How does a nanobody get a grip on a surface where acidic side chains, greasy patches and exposed backbone lie side by side? Polar groups give up water when they are covered and need new partners, while hydrocarbon needs a matching shape. That is the problem posed by a site of helices and loops on a toxin-antitoxin protein from Xenorhabdus.

The target sequence: MTTTRLTVWQVIAAALLKRHFGLNLTDTVLCETGTVAALIARGVRPSEAINELVDKYDLIRLNTQVILRSTPYLDIHDELTVIFDSGLADRLFRQTGQ

The starting nanobody: QVQLVESGGGLVQAGGSLRLSCAASGSIRRVNNMGWYRQAPGKQRELVAAITIFGKIHYGDFVKGRFTISRGNAKNTVYLQMNSLSVEDTAVYYCAARVVLSGYYLEEYWGQGTQVTVSS

The predicted pose of the binder on its target:
């Protein structure tokens, strides 16, 4: 159950955290609107913000396949993957009225 | 391969205090979340307190400042300090953890539970 309105940025961040690290957005500072607003103003992408958490907390990227990933870091391709694989694009367009 | 061992439960009078401990052992690369849930007879299991790898703490609404979760100096250990206990706190308290294993998979583990009984 969610009772909080999330920015498009936060919806993407939440999907990345869950898929790659098994963490919820509410476990992190990224659930805070002021923090996210500052990141957006700086031009920081969701993947880049999460990479800062990877460095700070030595997060371990989960392996959901036989082949191990070579990097704990996310990039724009990871963002695009969560947007399109989960139907997130449809939800985001409807949620924003765009 | 992972085992959670709880201790510290027992019988206490209303208004009293107890301290629960839980240690996770086994082939653990990282503990993402660790904490306590409780279940009274005929009720659903509910969150008491949990702490994440980021140090963020979540409490159940019923806690109302009476309980405090903390990490121990020992690896993968958490404590629950329970103060101002009432009969309504009587339940089996379960330690639970979400952990990343050596194979880079996330799994959830539960302890066997420890009985807390508060007498009036």
């Amino acid at each position: 159950m969610t009772t909080t309105r999330l920015t498009v940025w936060q919806v993407i961040a939440a999907a990345l955290l869950k898929r790659h690290f098994g963490l919820n957005l509410t476990d992190t500072v990224l659930c805070e609107t002021g923090t996210v607003a500052a990141l957006i103003a700086r031009g920081v992408r969701p993947s880049e913000a999460i990479n800062e958490l990877v460095d700070k907390y030595d997060l371990i990227r989960l392996n959901t396949q036989v082949i191990l990933r070579s990097t704990p870091y996310l990039d724009i391709h990871d963002e695009l993957t969560v947007i399109f694989d989960s139907g997130l694009a449809d939800r985001l367009f409807r949620q924003t009225g765009q | 391969q992972v085992q959670l061992v709880e201790s510290g439960g027992g019988l206490v009078q209303a208004g009293g205090s107890l301290r629960l401990s839980c240690a996770a052992s086994g082939s653990i690369r990282r503990v993402n979340n660790m904490g306590w849930y409780r279940q009274a007879p005929g009720k659903q299991r509910e969150l008491v307190a949990a702490i994440t790898i980021f140090g963020k703490i979540h409490y159940g609404d019923f806690v109302k400042g009476r309980f405090t979760i903390s990490r121990g100096n020992a690896k993968n250990t958490v404590y629950l300090q329970m103060n101002s206990l009432s009969v309504e706190d009587t339940a089996v308290y379960y330690c639970a953890a979400r952990v990343v294993l050596s194979g880079y998979y996330l799994e959830e583990y539960w302890g066997q539970g420890t009985q807390v009984t508060v007498s009036s």

All structures and binding effects described here are computed predictions, not laboratory measurements. Residues are numbered sequentially along each chain, without an antibody numbering scheme. The binder meets the target through its loops CDR1, CDR2 and CDR3, and each variant is made from the current lead, the best design so far.

What does R30Q do in CDR1, where the binder's Arg30 hydrogen-bonds to the backbone of target Tyr57 and Asp58 and rests against Asp58 and Ile60?

Prediction: The variant is predicted to bind better and becomes the current lead. Gln30 still lies against target Ile60 and now hydrogen-bonds to its backbone. Elsewhere, binder Ile53 meets target Leu23 and binder Lys56 bonds to the target's Thr26 backbone, while binder Arg29 slips off Ile60. The shorter, neutral amide may suit this stretch of backbone better.

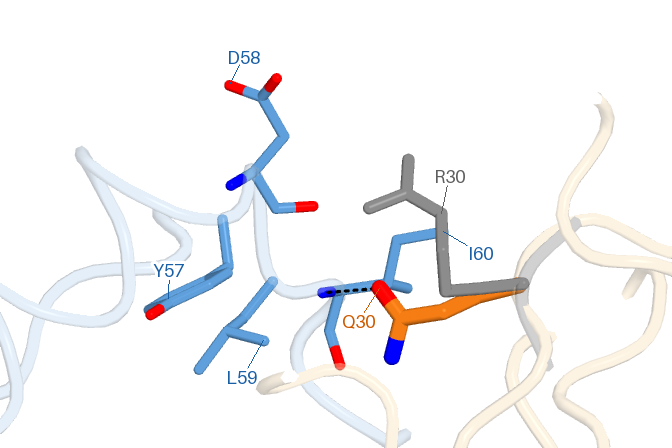
R30Q beside target Tyr57, Asp58, Leu59 and Ile60, with the old side chain gray, the new one orange and target residues blue. Only one of the repeated predictions is pictured each time, with dashes for its possible hydrogen bonds; the text follows the consensus of the predictions, so the two can differ.

In CDR2, Lys56 has that bond to target Thr26 and also touches Asp27. How does K56Y fare?

Prediction: This variant is predicted to bind worse, so lysine stays. The tyrosine lies across target Asp27, Thr28 and Val29 and hydrogen-bonds to Glu32, and CDR3 gains contact with target Asn63. Perhaps these additions cannot repay the loss of a backbone bond and a positive charge beside an acidic patch.

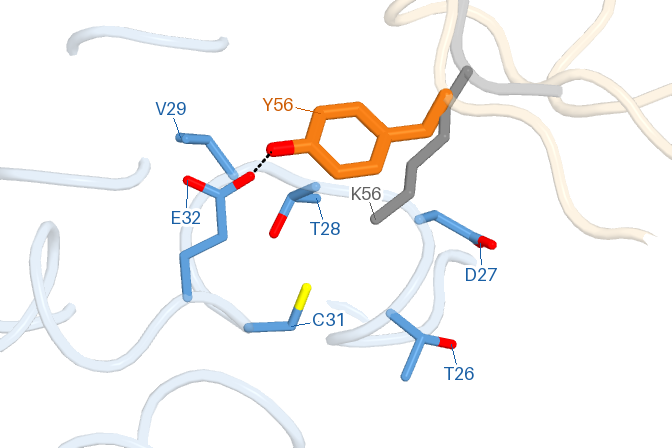
K56Y among target Thr26, Asp27, Thr28, Val29 and Glu32.

Val100 in CDR3 sits against target Leu62. What follows from V100A?

Prediction: The alanine variant is predicted to bind far worse. Ala100 has no lasting contact with the target, and binder Tyr104 loses touch with target Ile60. Valine's branches probably fill a hydrophobic space that a lone methyl group cannot span.

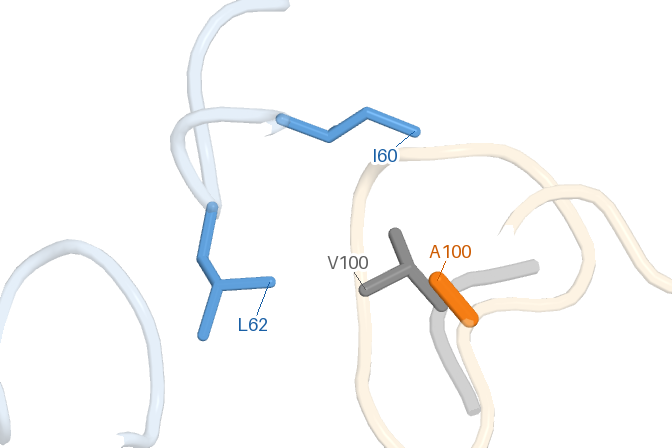
V100A near target Ile60 and Leu62.

What about R29I/N32E/Y104W? In CDR1, Arg29 only grazes target Ile60, while Asn32 bonds to the target's Phe21 backbone and touches Leu23. In CDR3, Tyr104 rests on target Ile60 and Asn63, sharing a backbone hydrogen bond with the latter.

Prediction: Together they give a design predicted to bind far worse. Ile29 reaches target Ile60, and Trp104 keeps the backbone bond while leaning on target Arg69. The binder's new Glu32 still touches Leu23 but loses the Phe21 bond. A carboxylate cannot donate a hydrogen bond as an amide can, which makes N32E a suspect, though its effect is not isolated.

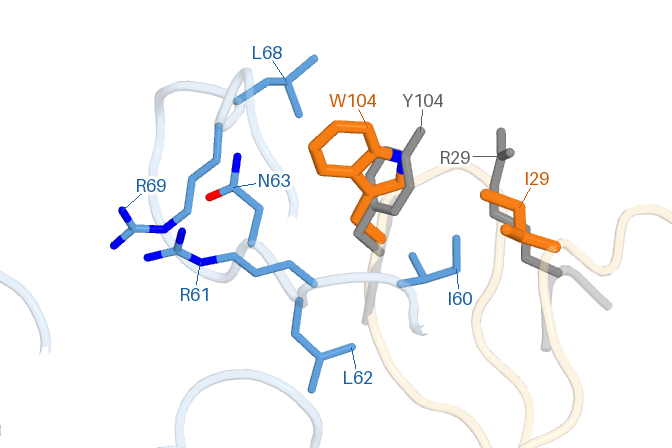
Y104W and R29I with target Ile60, Leu62, Asn63 and Arg69.

How does L101T/Y104G/L106A work out in CDR3? Leu101 has no stable target partner, Tyr104 contacts target Ile60 and Asn63, and Leu106 lies against target Gly22 and Leu62.

Prediction: This combination is predicted to bind better, and all three mutations carry forward. Thr101 still lacks a partner, Gly104 keeps the backbone bond to Asn63, and Ala106 still touches Leu62. Binder Asn33 and Thr52 gain hydrogen bonds to target Asp27, and Arg29 returns to target Ile60, although binder Ile53 and Lys56 give up some contacts. A less bulky CDR3 may let the other loops settle differently, but no single mutation can take the credit here.

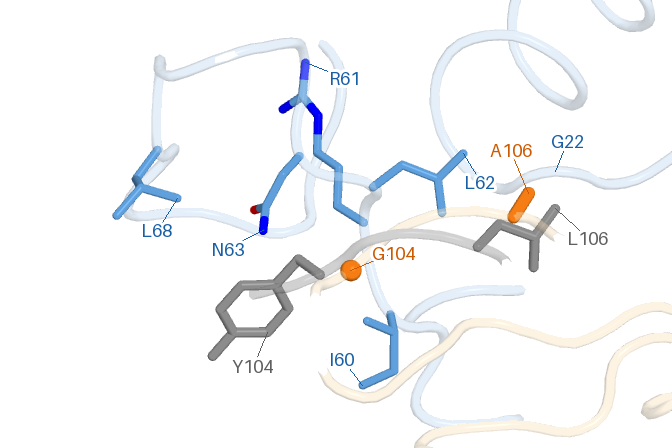
Y104G and L106A with target Gly22, Ile60, Leu62 and Asn63.

In the current lead, Asn32 hydrogen-bonds to the backbone of target Phe21 and Gly22 and touches Leu23. What happens with N32I?

Prediction: With isoleucine, the nanobody is predicted to bind far worse. Ile32 touches Gly22 and Leu23, but its side chain cannot hydrogen-bond. The bonds from Asn33 and Thr52 to target Asp27 also disappear, as does a salt bridge from Lys56 to target Glu32. Despite some new bonds elsewhere, this suggests that the asparagine helps position a wider polar network.

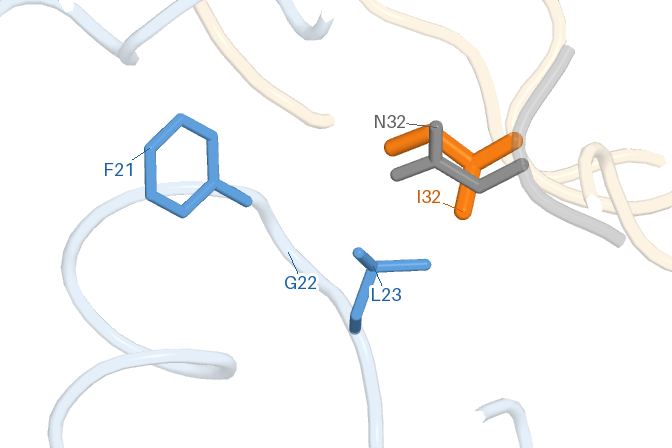
N32I beside target Phe21, Gly22 and Leu23.

Where does Q30F lead, given that binder Gln30 both touches target Ile60 and bonds to its backbone?

Prediction: It is predicted to bind far worse. No reliable bound arrangement emerges, so new contacts cannot be described. The ring has no way to replace the amide's hydrogen bond, which may be part of the cause.

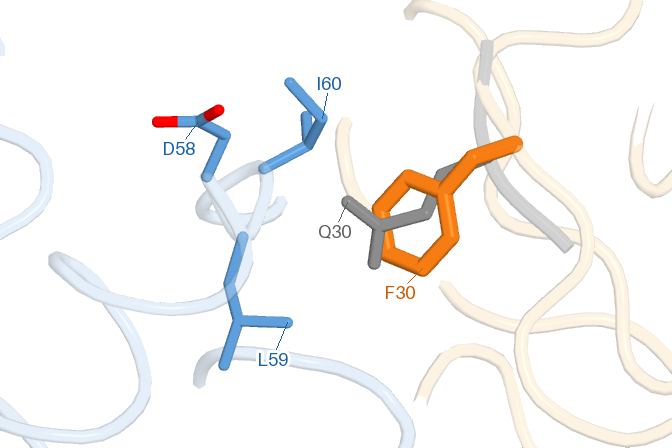
Q30F overlaid on the earlier design's pose, near target Asp58, Leu59 and Ile60.

Next door, binder Arg29 rests on target Ile60. What is the effect of R29H?

Prediction: The variant is predicted to bind about as well, and the current lead keeps arginine. His29 only brushes Ile60, so this contact probably contributes little.

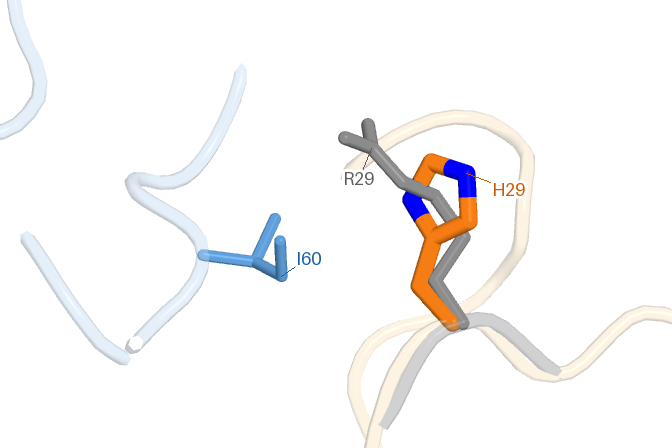
R29H beside target Ile60.

Phe54 in CDR2 spreads over target Leu23, Asp27, Thr28, Leu53, Tyr57 and Leu59. How does F54L compare?

Prediction: The leucine version is predicted to bind worse. It retains only target Thr28, Leu53 and Tyr57, apparently giving up part of the ring's coverage without finding anything new.

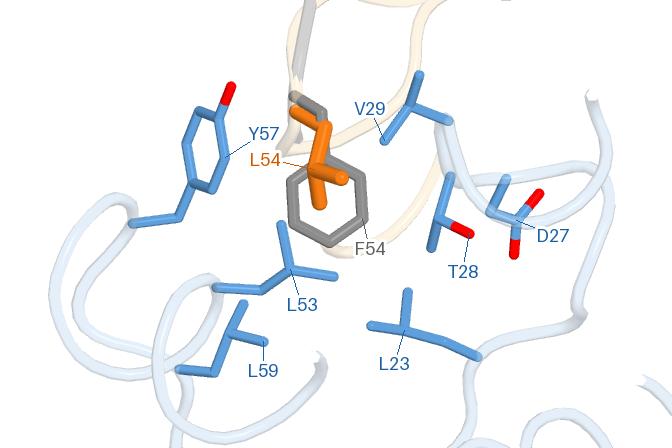
F54L among target Leu23, Asp27, Thr28, Val29, Leu53, Tyr57 and Leu59.

And F54I, which replaces the same ring on the same patch with an isomer of leucine?

Prediction: This one is predicted to bind better and becomes the current lead. Ile54 touches target Asp27, Thr28, Val29 and Tyr57, and binder Lys56 gains contact with target Cys31. Isoleucine branches closer to the backbone than leucine does, and it reaches Val29, which neither leucine nor phenylalanine engages. Shape seems to matter more here than size.

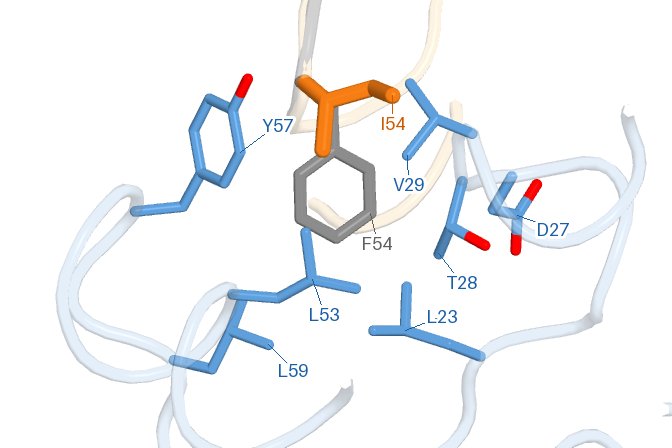
F54I among target Leu23, Asp27, Thr28, Val29, Leu53, Tyr57 and Leu59.

What comes of changing all three loops with Q30K/K56R/G104Y? Gln30 bonds to the target's Ile60 backbone, Lys56 touches target Cys31 and pairs with Glu32, and Gly104 bonds to the target's Asn63 backbone.

Prediction: The resulting design is predicted to bind far worse and cannot be placed on the target with confidence. Several polar links may be disturbed at once, but there are no dependable contacts from which to assign blame.

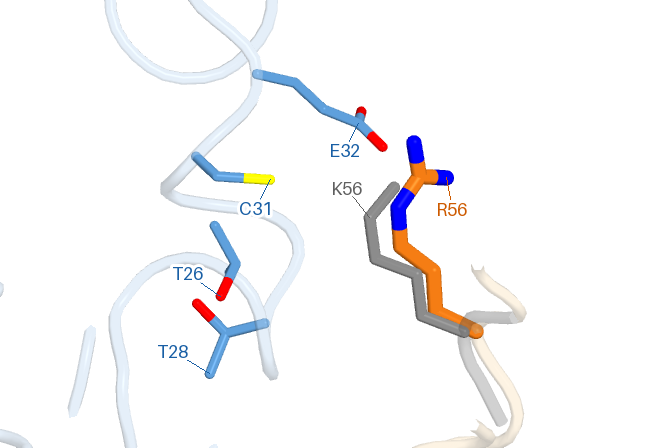
K56R overlaid on the earlier design's pose, near target Thr26, Thr28, Cys31 and Glu32.

What does G104Y do alone, replacing the glycine whose backbone pairs with target Asn63?

Prediction: With tyrosine restored, the binder is predicted to bind worse. The backbone bond is lost, and Tyr104 merely skims target Leu62 and Gln65. Tyrosine makes that bond in earlier designs, so glycine's advantage probably depends on the other mutations now present.

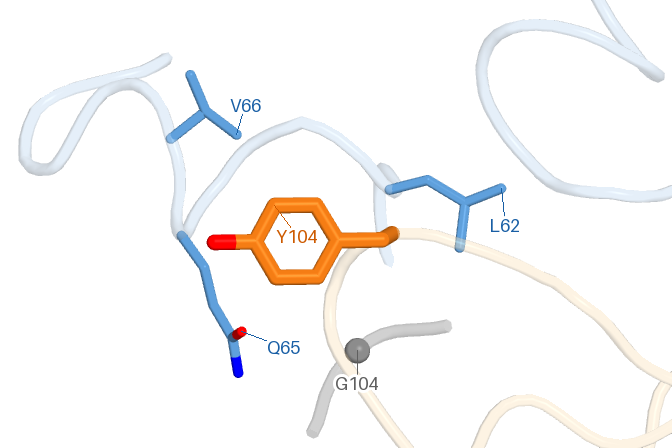
G104Y near target Leu62, Gln65 and Val66, with the old binder overlaid on the new pose.

His58 in CDR2 touches target Thr26 and hydrogen-bonds to its backbone. What should we expect from H58Y?

Prediction: Predicted binding is essentially unchanged, and histidine stays. Tyr58 makes the same contacts, although binder Ile53 loses touch with target Leu59. Either polar ring appears able to do this job.

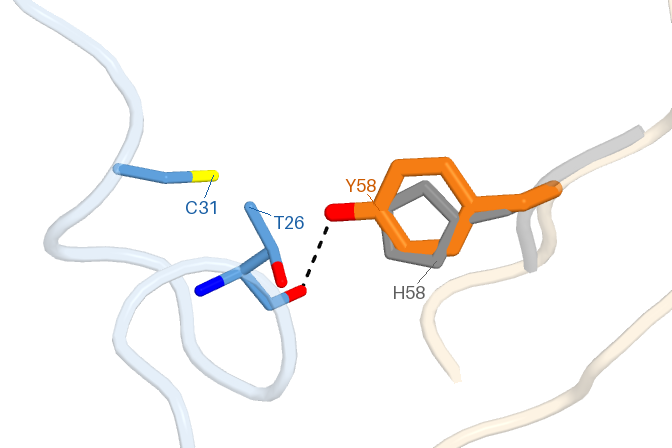
H58Y beside target Thr26 and Cys31.

How about I54V/R98N/G104V? Ile54 lies against target Asp27, Thr28, Val29 and Tyr57, Arg98 in CDR3 forms a salt bridge with target Asp27, and Gly104 bonds to target Asn63.

Prediction: This variant is predicted to bind far worse, and its position on the target is uncertain. Lost charge, reduced hydrophobic bulk and a stiffer CDR3 are all plausible causes that this combination cannot separate.

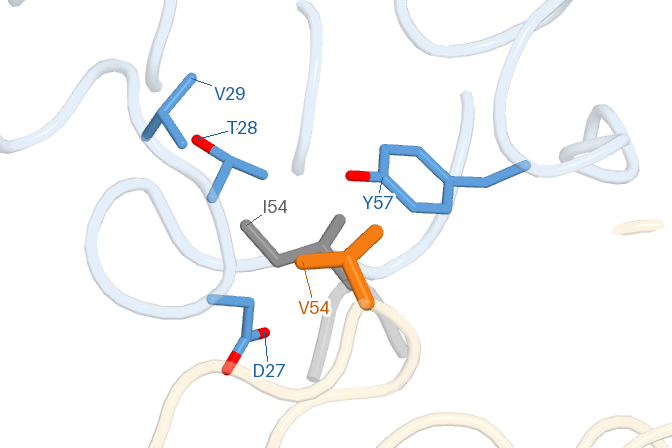
I54V overlaid on the earlier design's pose, near target Asp27, Thr28, Val29 and Tyr57.

What if the only mutation is R98S, at the arginine paired with target Asp27?

Prediction: The serine variant is predicted to bind worse. Ser98 makes only glancing contact with target Gly22. Being short and neutral, it cannot keep the salt bridge, which is the likely cost.

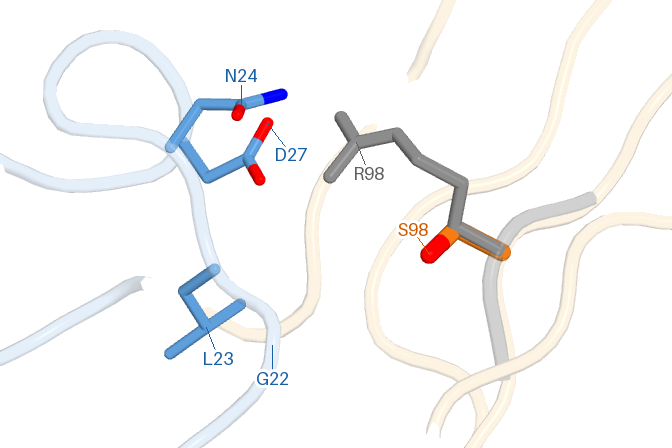
R98S near target Gly22, Leu23, Asn24 and Asp27.

Thr52 in CDR2 touches target Asp27 and bonds to its backbone, Ile54 covers the target patch around Val29 and Tyr57, and Ala106 meets target Leu62. How does T52P/I54V/A106S turn out?

Prediction: It is predicted to bind worse. Pro52 touches Asp27 without the hydrogen bond, Val54 trades target Val29 for Leu59 and bonds through its backbone to Tyr57, and Ser106 stays on Leu62. Binder Gln30 and Lys56 gain backbone bonds, but Asn32 loses its bond to target Gly22, and Asn33 and Arg98 lose theirs to target Asp27. Erosion of that network may outweigh the gains, whichever mutation causes it.

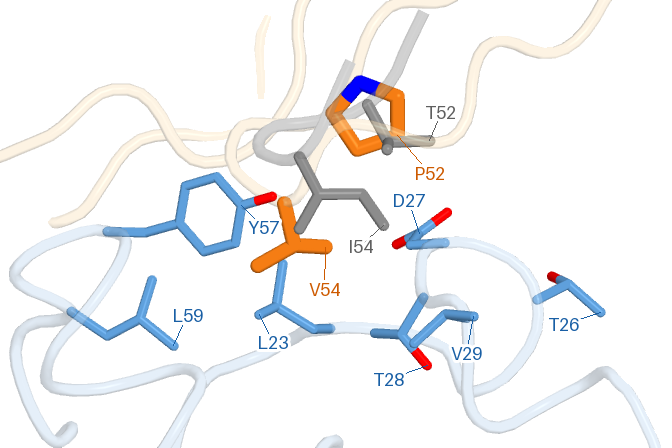
I54V and T52P with target Asp27, Thr28, Val29, Tyr57 and Leu59.

What does R98G do, putting glycine where the current lead's arginine pairs with target Asp27?

Prediction: The glycine variant is predicted to bind far worse. Gly98 holds no consistent contact, although binder Asn33 now presses against Asp27. Serine also forfeits the salt bridge, so the contacts do not explain the larger penalty. Extra flexibility at the base of CDR3 is one possibility.

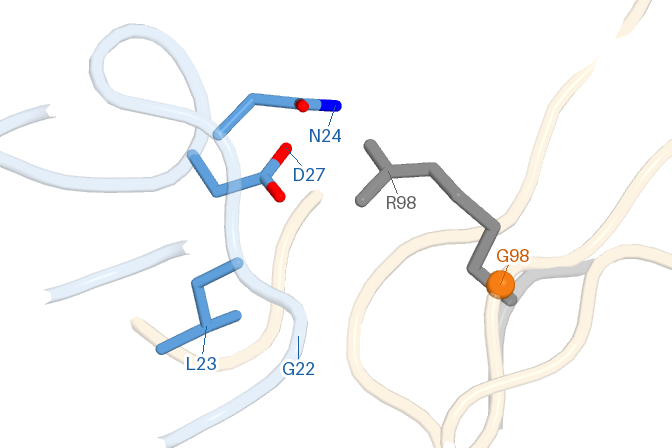
R98G near target Gly22, Leu23, Asn24 and Asp27.

The best design overall carries R30Q/F54I/L101T/Y104G/L106A. It is predicted to bind far better than the starting nanobody, and its interface is modelled with confidence.

Its sequence: QVQLVESGGGLVQAGGSLRLSCAASGSIRQVNNMGWYRQAPGKQRELVAAITIIGKIHYGDFVKGRFTISRGNAKNTVYLQMNSLSVEDTAVYYCAARVVTSGGYAEEYWGQGTQVTVSS

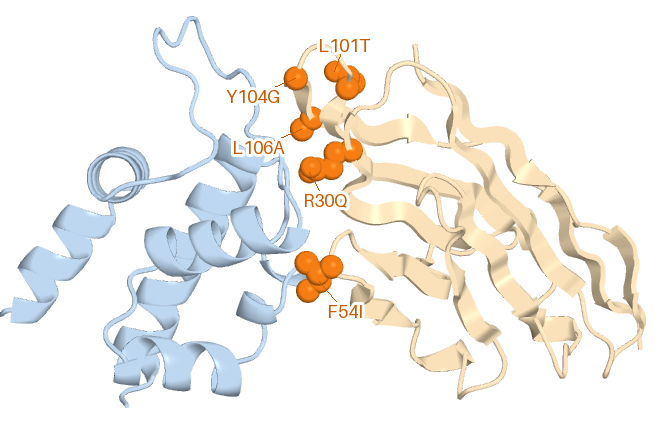
The final complex, with the target pale blue, the binder pale orange and side chains that differ from the start as orange spheres.

So what does this target want from a binder? Along its exposed backbone, the predictions favor neutral amides: binder Gln30 for target Ile60, and binder Asn32 for target Phe21 and Gly22. At its acidic patch they favor positive charge, with Arg98 facing target Asp27 and Lys56 facing target Glu32, supported by hydrogen bonds from binder Asn33 and Thr52 to Asp27.

For hydrophobic contact, they favor compact branched side chains, Ile54 against target Val29 and Tyr57 and Val100 against target Leu62. In the final CDR3, glycine at 104 is preferred to tyrosine and pairs with the target's Asn63 backbone. Binder Thr101 and Ala106 come with it, though their separate value is untested, and positions 29 and 58 tolerate histidine and tyrosine respectively.

The predictions argue against hydrophobic replacements for the binder's amides at 30 and 32, tyrosine at 56, leucine at 54, and trimming Arg98 or Val100. They favor well-matched shape and an intact polar network over simply touching more of the target.